# Meeting a Greasy Strand Between Helices: A Binder for Aspartate Racemase

The target is an aspartate racemase from the Patescibacteria group, an enzyme family that interconverts the two mirror-image forms of aspartate.

Target sequence: MLKRRAIQLHSFDILCLVIACNTAHILIEELQSVSKIPFISMINEVAKQVNRDRINKVGLMATPSTIKYALYQKALKIKGVNTIIPKRKEQALLEKIIRNVLRGKIAEQDRQKLVSVSDSLKQRGAQAIILGCTELPLIFPEKYVLPVYNSVEILAMALLQKYYKQNTI

The site poses a mixed chemical problem. A mostly nonpolar strand, running from Phe12 to Ile19, lies among helices that offer Val152, Leu155 and Leu159. Around this greasy middle sit charged and polar groups: Arg5, Asp13, Glu153, and the tyrosines Tyr163 and Tyr164. A binder has to cover the first kind of surface without mishandling the second.

The starting binder is a 64-residue miniprotein. Its helix and its final strand both face the site, helped by several loops.

Starting binder sequence: METFELILKPDGSAEQKGVMSESFREVLRVEDGNLYVKDGKSYKKVEPPKKKSKKSLRILFIHQ

Everything below, shapes and outcomes alike, is an in silico prediction based on a model's view of the interface; nothing has been measured. Each round tests its replacements on the working design, the best version so far.

## The helix and the Tyr163 edge

Val27 sits on the binder's helix, against the target's Val152 and Glu153. Compare the V27R variant with the working design: which is predicted to bind the target more tightly?

The working design is, so Val27 stays. Arg27 keeps both contacts and even adds a salt bridge with Glu153. Probably the new ion pair does not repay the cost of placing a long, charged side chain beside nonpolar Val152.

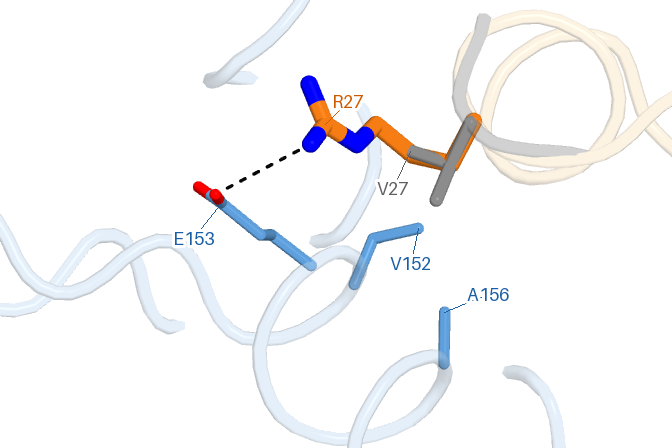
V27R, with the old side chain in gray, the new one in orange, and the target's Val152, Glu153 and Ala156 in blue. Only one of the repeated predictions is pictured each time, with dashes for its possible hydrogen bonds; a bond that most other predictions lack is treated as absent in the text.

The next round pairs P10I with K55Q. Pro10, in a binder loop, has no lasting contact with the target, while Lys55, in another loop, lies against the target's Asp13. Is the predicted result a gain, a loss or no change?

A loss, and neither replacement is kept. Ile10 only grazes Tyr163. Gln55 stays on Asp13 and hydrogen-bonds to it, while its backbone bonds to Gln166. Giving up a positive charge beside acidic Asp13 may hurt, but the pair cannot be separated here.

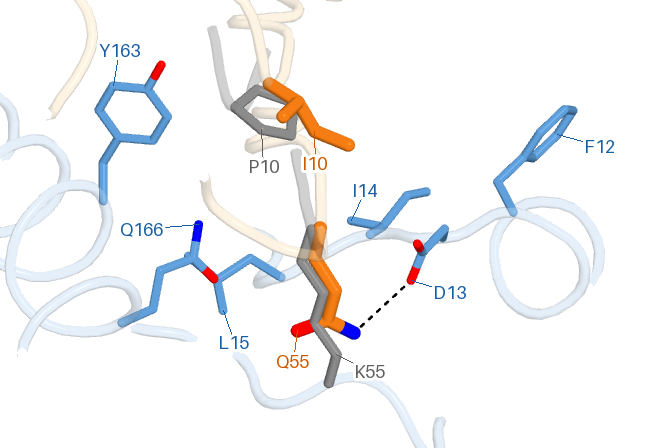
K55Q and P10I, with the target's Phe12, Asp13, Ile14, Leu15, Tyr163 and Gln166.

Now Pro10 changes alone, to leucine, from the same contact-free start. How would you characterise the impact of P10L on the bound state?

The bound state is predicted to be destabilised, and proline remains. Leu10 makes only a glancing contact with Tyr163, which does not explain the result. Perhaps the loop benefits from proline's stiffness, which neither leucine nor isoleucine supplies.

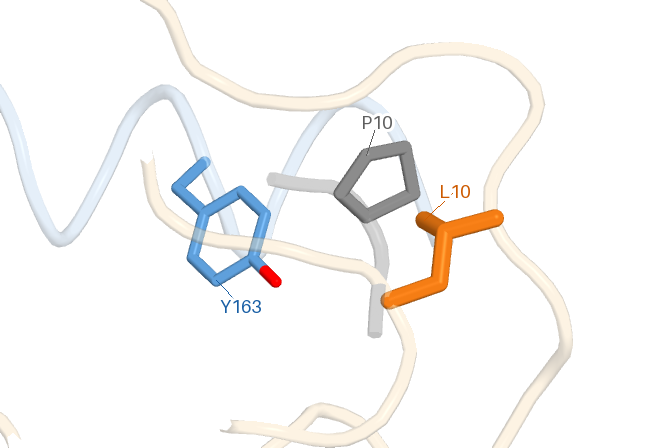
P10L, with the target's Tyr163.

## The final strand and the loop before it

Arg58, on the binder's final strand, rests on the target's Ile14. What does R58E do to the interaction with the target?

Nothing notable, by the prediction: the interaction holds, and the working design keeps arginine. Glu58 merely brushes Cys16, and elsewhere the binder's Met1 loses Leu2 and its Leu57 loses Leu15. Even a reversed charge is tolerated, which suggests that this side chain carries little of the binding.

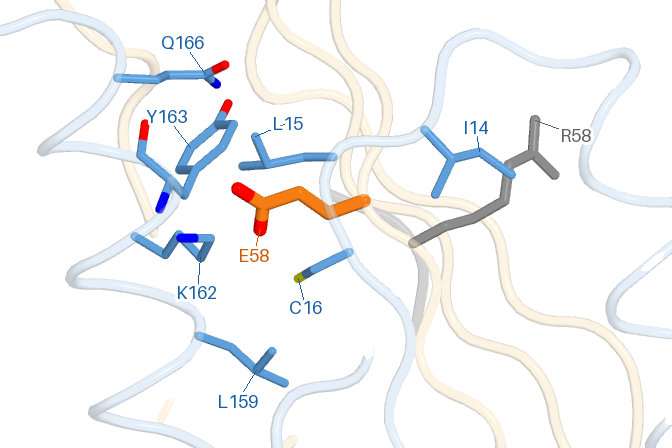
R58E, with the target's Ile14, Leu15, Cys16, Leu159, Lys162, Tyr163 and Gln166.

One position earlier, Leu57 touches the target's Leu15 and Tyr163. Set the L57I variant beside the working design: which is expected to bind more tightly?

Neither; they look equivalent, and leucine stays. Ile57 holds the same two residues, as one might expect from a side chain of equal size and similar greasiness.

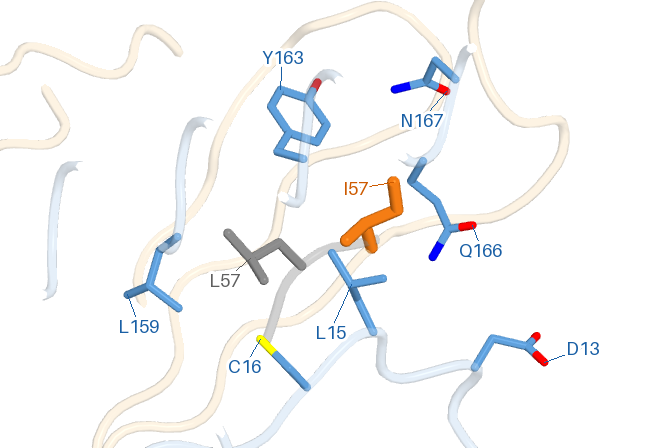
L57I, with the target's Asp13, Leu15, Cys16, Leu159, Tyr163, Gln166 and Asn167.

Glu47 lies in the loop before the strand, where its backbone hydrogen-bonds to the target's Tyr164. Gain, loss or no change from E47Y?

A predicted loss, so glutamate is retained. Tyr47 packs against Tyr163 and hydrogen-bonds to it, and the binder's Val46 takes over a backbone bond to Tyr164. In exchange, Lys9 loses its backbone bond to Tyr163, Pro49 its contact with Asn167, and Leu57 its contact with Leu15. The bulky ring seems to win its own contacts at its neighbours' expense.

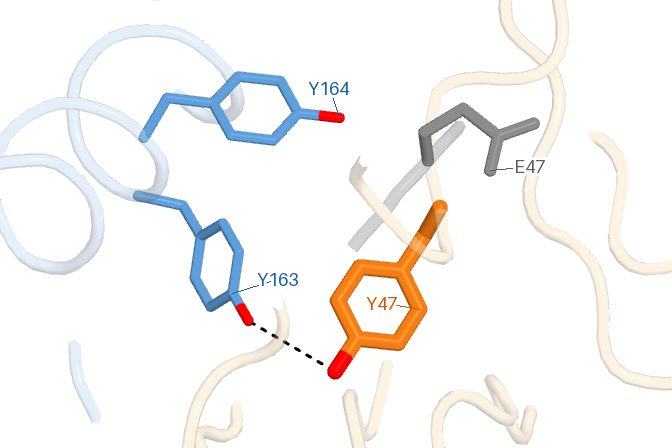
E47Y, with the target's Tyr163 and Tyr164.

Near the end of the strand, Ile62 sits against the target's Leu2. What is the impact of I62F on the bound state?

It is predicted to be unaltered, and isoleucine stays. Phe62 reaches Leu2, Arg5, Leu17 and Phe39, and its backbone pairs with Val18 and Ala20, while Lys9 loses its bond to Tyr163. The site appears to accept a larger nonpolar side chain, though the added contacts bring no predicted benefit.

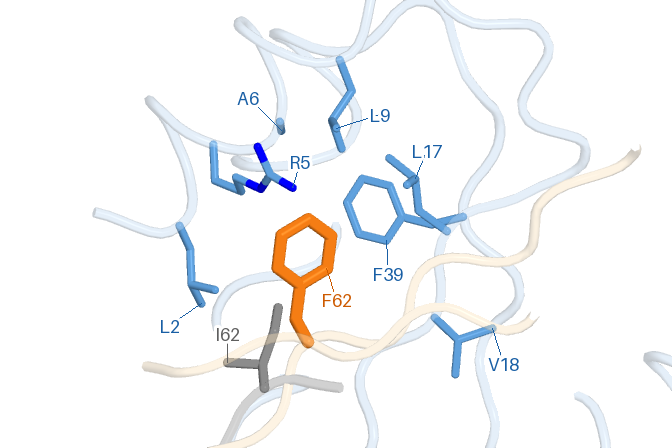
I62F, with the target's Leu2, Arg5, Ala6, Leu9, Leu17, Val18 and Phe39.

## The chain ends and the first strand

This round joins M1A to P49V. Met1 touches the target's Leu2; Pro49, in a loop, covers Tyr163, Tyr164 and Asn167. What do the two replacements do to the interaction?

Nothing notable is predicted, and the working design stands. Ala1 still meets Leu2, and Val49 keeps both tyrosines but loses Asn167. Small nonpolar side chains probably serve well enough in both places.

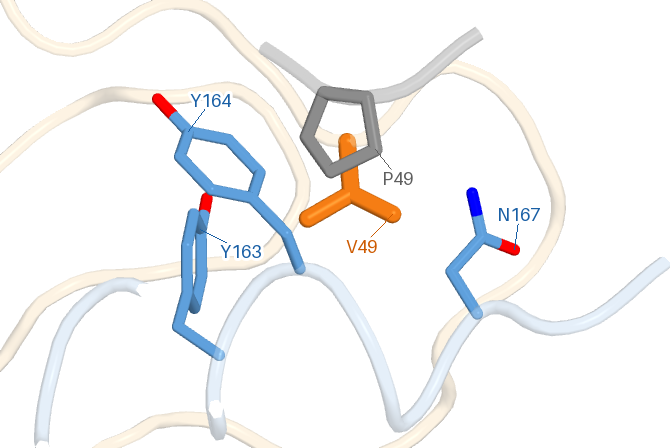
P49V, with the target's Tyr163, Tyr164 and Asn167.

Leu8, on the binder's first strand, lies on the target's Tyr163. Does the L8M variant or the working design bind more tightly in the model?

Neither has the edge, and leucine is kept. Met8 holds Tyr163 too. Farther away, Lys55 gains a salt bridge with Asp13, Arg58 gains backbone pairing with Asp13, and Ile59 trades Val18 for Leu15; Lys9 loses Tyr163 and Leu57 loses Leu15. Two nonpolar side chains of similar size seem interchangeable here.

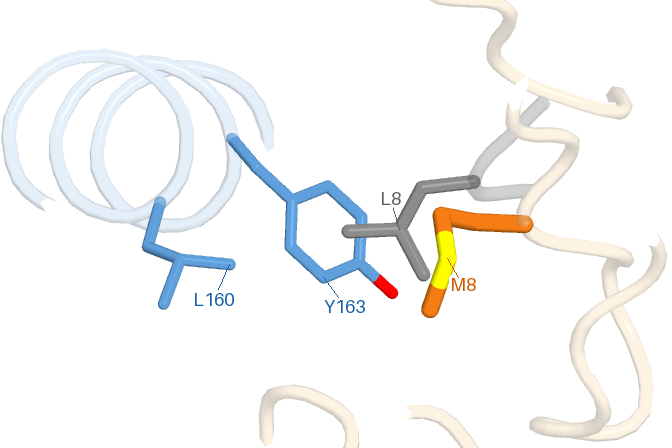
L8M, with the target's Leu160 and Tyr163.

T3I and Q64I come together. Thr3, on the first strand, only skims the target's Arg5, and Gln64, the binder's last residue, only skims Ala24. Is a gain, a loss or no change predicted?

A gain, and both replacements enter the working design. Ile64 now settles on Ala24 and Leu27, whereas Ile3 has no lasting contact. Arg58 gains Phe12 and backbone pairing with Asp13, and Ile59 gains Leu15; Met1 loses Leu2, Lys9 loses Tyr163, and Leu57 loses Leu15. A nonpolar end suits Ala24 and Leu27, a likely part of the reason, but the two effects are not isolated.

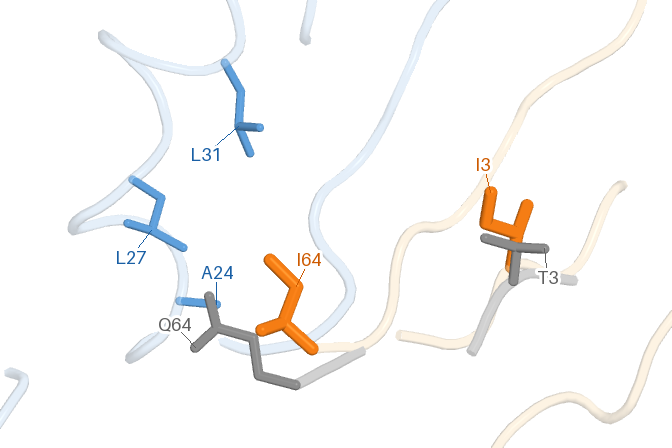
Q64I and T3I, with the old binder laid onto the new pose and the target's Ala24, Leu27 and Leu31.

## The strand's core and the approach to the helix

Next, K51H accompanies S56M. Lys51, in a loop, lightly touches the target's Asn167 and Ile169. Ser56, at the start of the final strand, rests on Phe12 while its backbone pairs with Asp13. How do these replacements affect the bound state?

They are predicted to destabilise it, and both are dropped. His51 loses its contact. Met56 pairs through its backbone with Asp13 and Leu15 but leaves Phe12, while Arg58 and Leu60 lose backbone bonds to Asp13 and Cys16. Glu5 gains a salt bridge with the target's Arg5, and Ile59 gains Val18. Methionine's extra bulk may disturb the strand, though histidine's share is unknown.

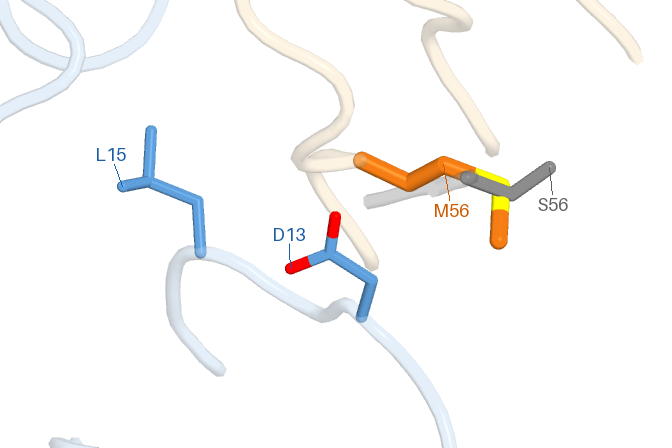
S56M, with the old binder laid onto the new pose and the target's Asp13 and Leu15.

K41Y is now combined with I62Y. Lys41, in a loop, skims the target's Glu142; Ile62 rests on Phe39 and pairs through its backbone with Val18 and Ala20. What happens to the interaction?

It loosens, according to the prediction, and the working design is unchanged. Tyr41 packs more firmly against Glu142. Tyr62 keeps its backbone pairing but touches Leu2, Arg5 and Leu17 in place of Phe39. A polar hydroxyl in this largely nonpolar pocket is one possible cost, but the round cannot say which tyrosine matters.

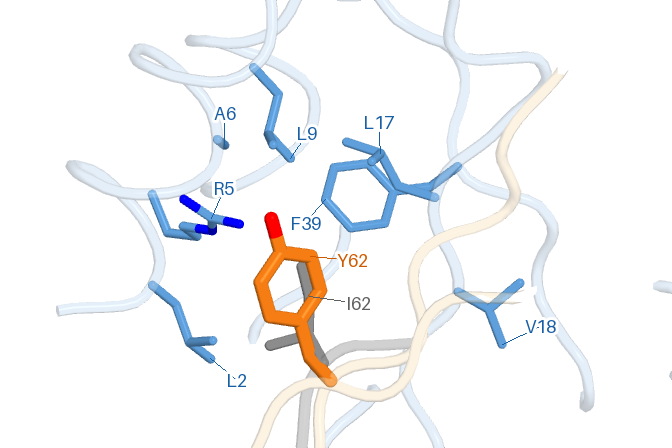
I62Y, with the target's Leu2, Arg5, Ala6, Leu9, Leu17, Val18 and Phe39.

Leu60, in the middle of the final strand, touches the target's Ile14 and Leu17, and its backbone pairs with Cys16 and Val18. Which is predicted to bind more tightly, the L60I variant or the working design?

The L60I variant, which becomes the working design. Ile60 keeps all of these contacts and adds Leu9, although Ser56 loses its backbone bond to Asp13. With size and greasiness nearly unchanged, the difference probably lies in how the side chain's shape fits.

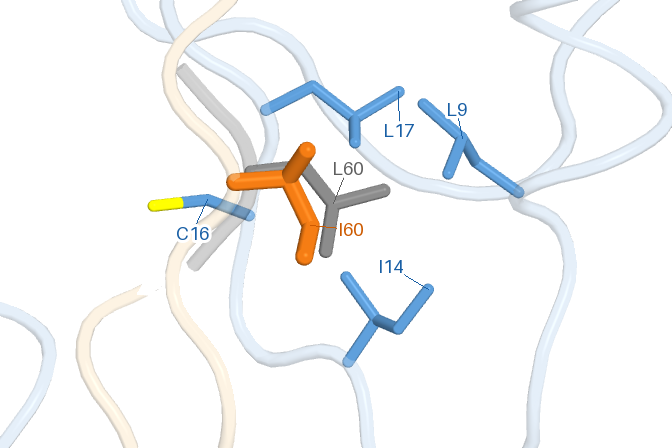
L60I, with the target's Leu9, Ile14, Cys16 and Leu17.

Ser21 stands in the loop just ahead of the binder's helix, without lasting contact with the target. Gain, loss or no change from S21P?

A predicted gain, and proline is carried forward. Pro21 does not touch the target either; the one new contact is the binder's Phe4 on Ala20. Proline may stiffen the lead-in to the helix, but the contacts alone do not settle it.

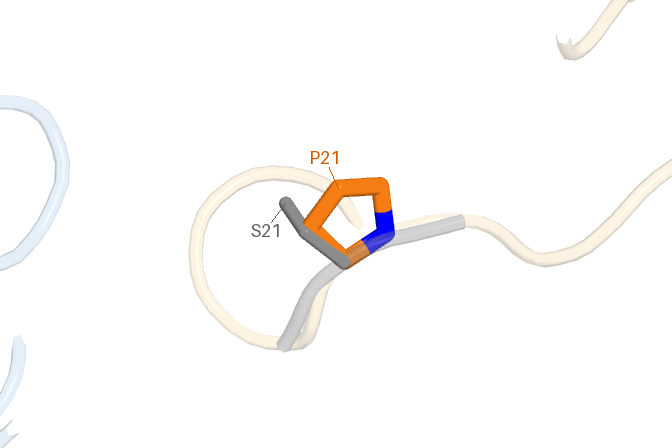
S21P, with no target residue close enough to be drawn.

Phe61, on the final strand, lies against the target's Val18 and Leu159. How would you characterise the impact of F61L on the bound state?

Strongly destabilised, by the prediction, so phenylalanine stays. The binder shifts on the target, and Leu61 meets Ala20 instead. Phe4 loses Ala20, Glu26 loses Leu138, and Arg58 loses its backbone pairing with Asp13. New bonds, from Glu5 to the target's Arg5 and from the backbones of Lys9 and Gly12 to Tyr163, do not compensate. Leucine is probably too small to replace the aromatic ring.

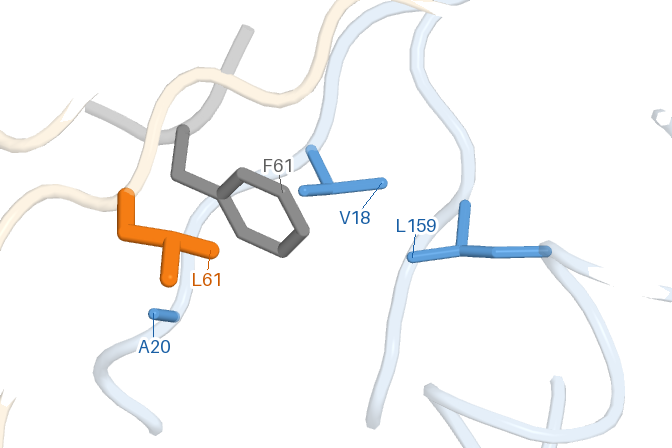
F61L, with the target's Val18, Ala20 and Leu159.

I60L is tested together with I62K. Ile60 touches the target's Ile14 and Leu17 and Ile62 touches Phe39, and both pair with the target strand through their backbones. What do these replacements do to the interaction?

They loosen it greatly in the model, and neither is adopted. The binder shifts again: Leu60 moves to Arg5, Lys62 to Leu2, and the backbone pairing at both positions disappears. Phe4, Glu26 and Arg58 lose their contacts with Ala20, Leu138 and Asp13. Glu5 bonds to the target's Arg5, Lys9 to Tyr163 and Ser53 to Gln166, without rescuing the result. A charged lysine in a nonpolar setting near Arg5 is a plausible culprit, but I60L may contribute.

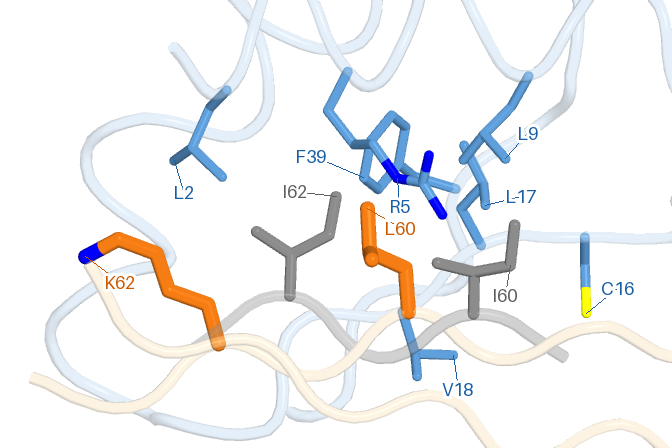
I60L and I62K, with the target's Leu2, Arg5, Leu9, Cys16, Leu17, Val18 and Phe39.

## The finished interface

The best design overall carries T3I, S21P, L60I and Q64I. It is predicted to bind far better than the starting binder, with a confidently modelled interface.

Final binder sequence: MEIFELILKPDGSAEQKGVMPESFREVLRVEDGNLYVKDGKSYKKVEPPKKKSKKSLRIIFIHI

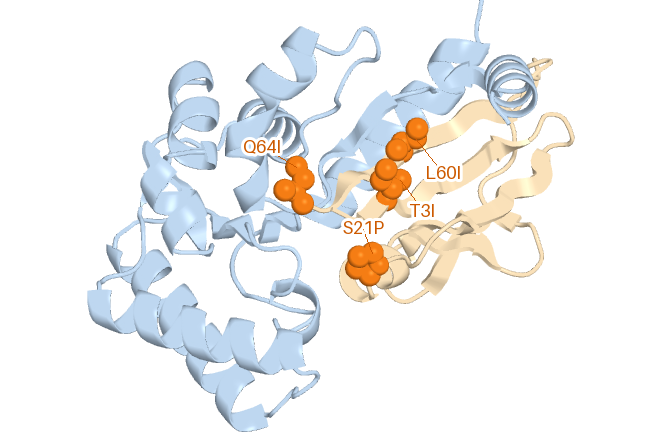
The whole final complex, with the target in pale blue, the binder in pale orange, and the side chains that differ from the start as orange spheres.

## What this target wants from a binder

The predictions favor a final strand that pairs with the target's strand through its backbone and presents nonpolar side chains. Position 61 wants a large aromatic: phenylalanine far outperforms leucine. Position 60 prefers isoleucine to leucine. Position 62 accepts isoleucine or phenylalanine; tyrosine and lysine there each appear in losing pairs, so caution is wise but proof is lacking. At 57, leucine and isoleucine are equivalent, and 58 tolerates even a reversed charge. A nonpolar residue at 64 suits Ala24 and Leu27, though its benefit was seen only alongside T3I.

On the helix, position 27 should stay small and nonpolar, since a salt bridge with Glu153 does not rescue arginine. Against Tyr163, leucine or methionine serves at position 8, and a small nonpolar residue appears to suffice at 49. Tyrosine at 47 is best avoided.

Residues that barely touch the target can matter too. The predictions favor proline at both 10 and 21, perhaps for its stiffness. Lys41, Lys51, Lys55 and Ser56 are sensible to keep, but each was replaced only in company, so their individual worth remains open. Above all, a new contact is not a gain in itself: judge it against what the rest of the interface gives up.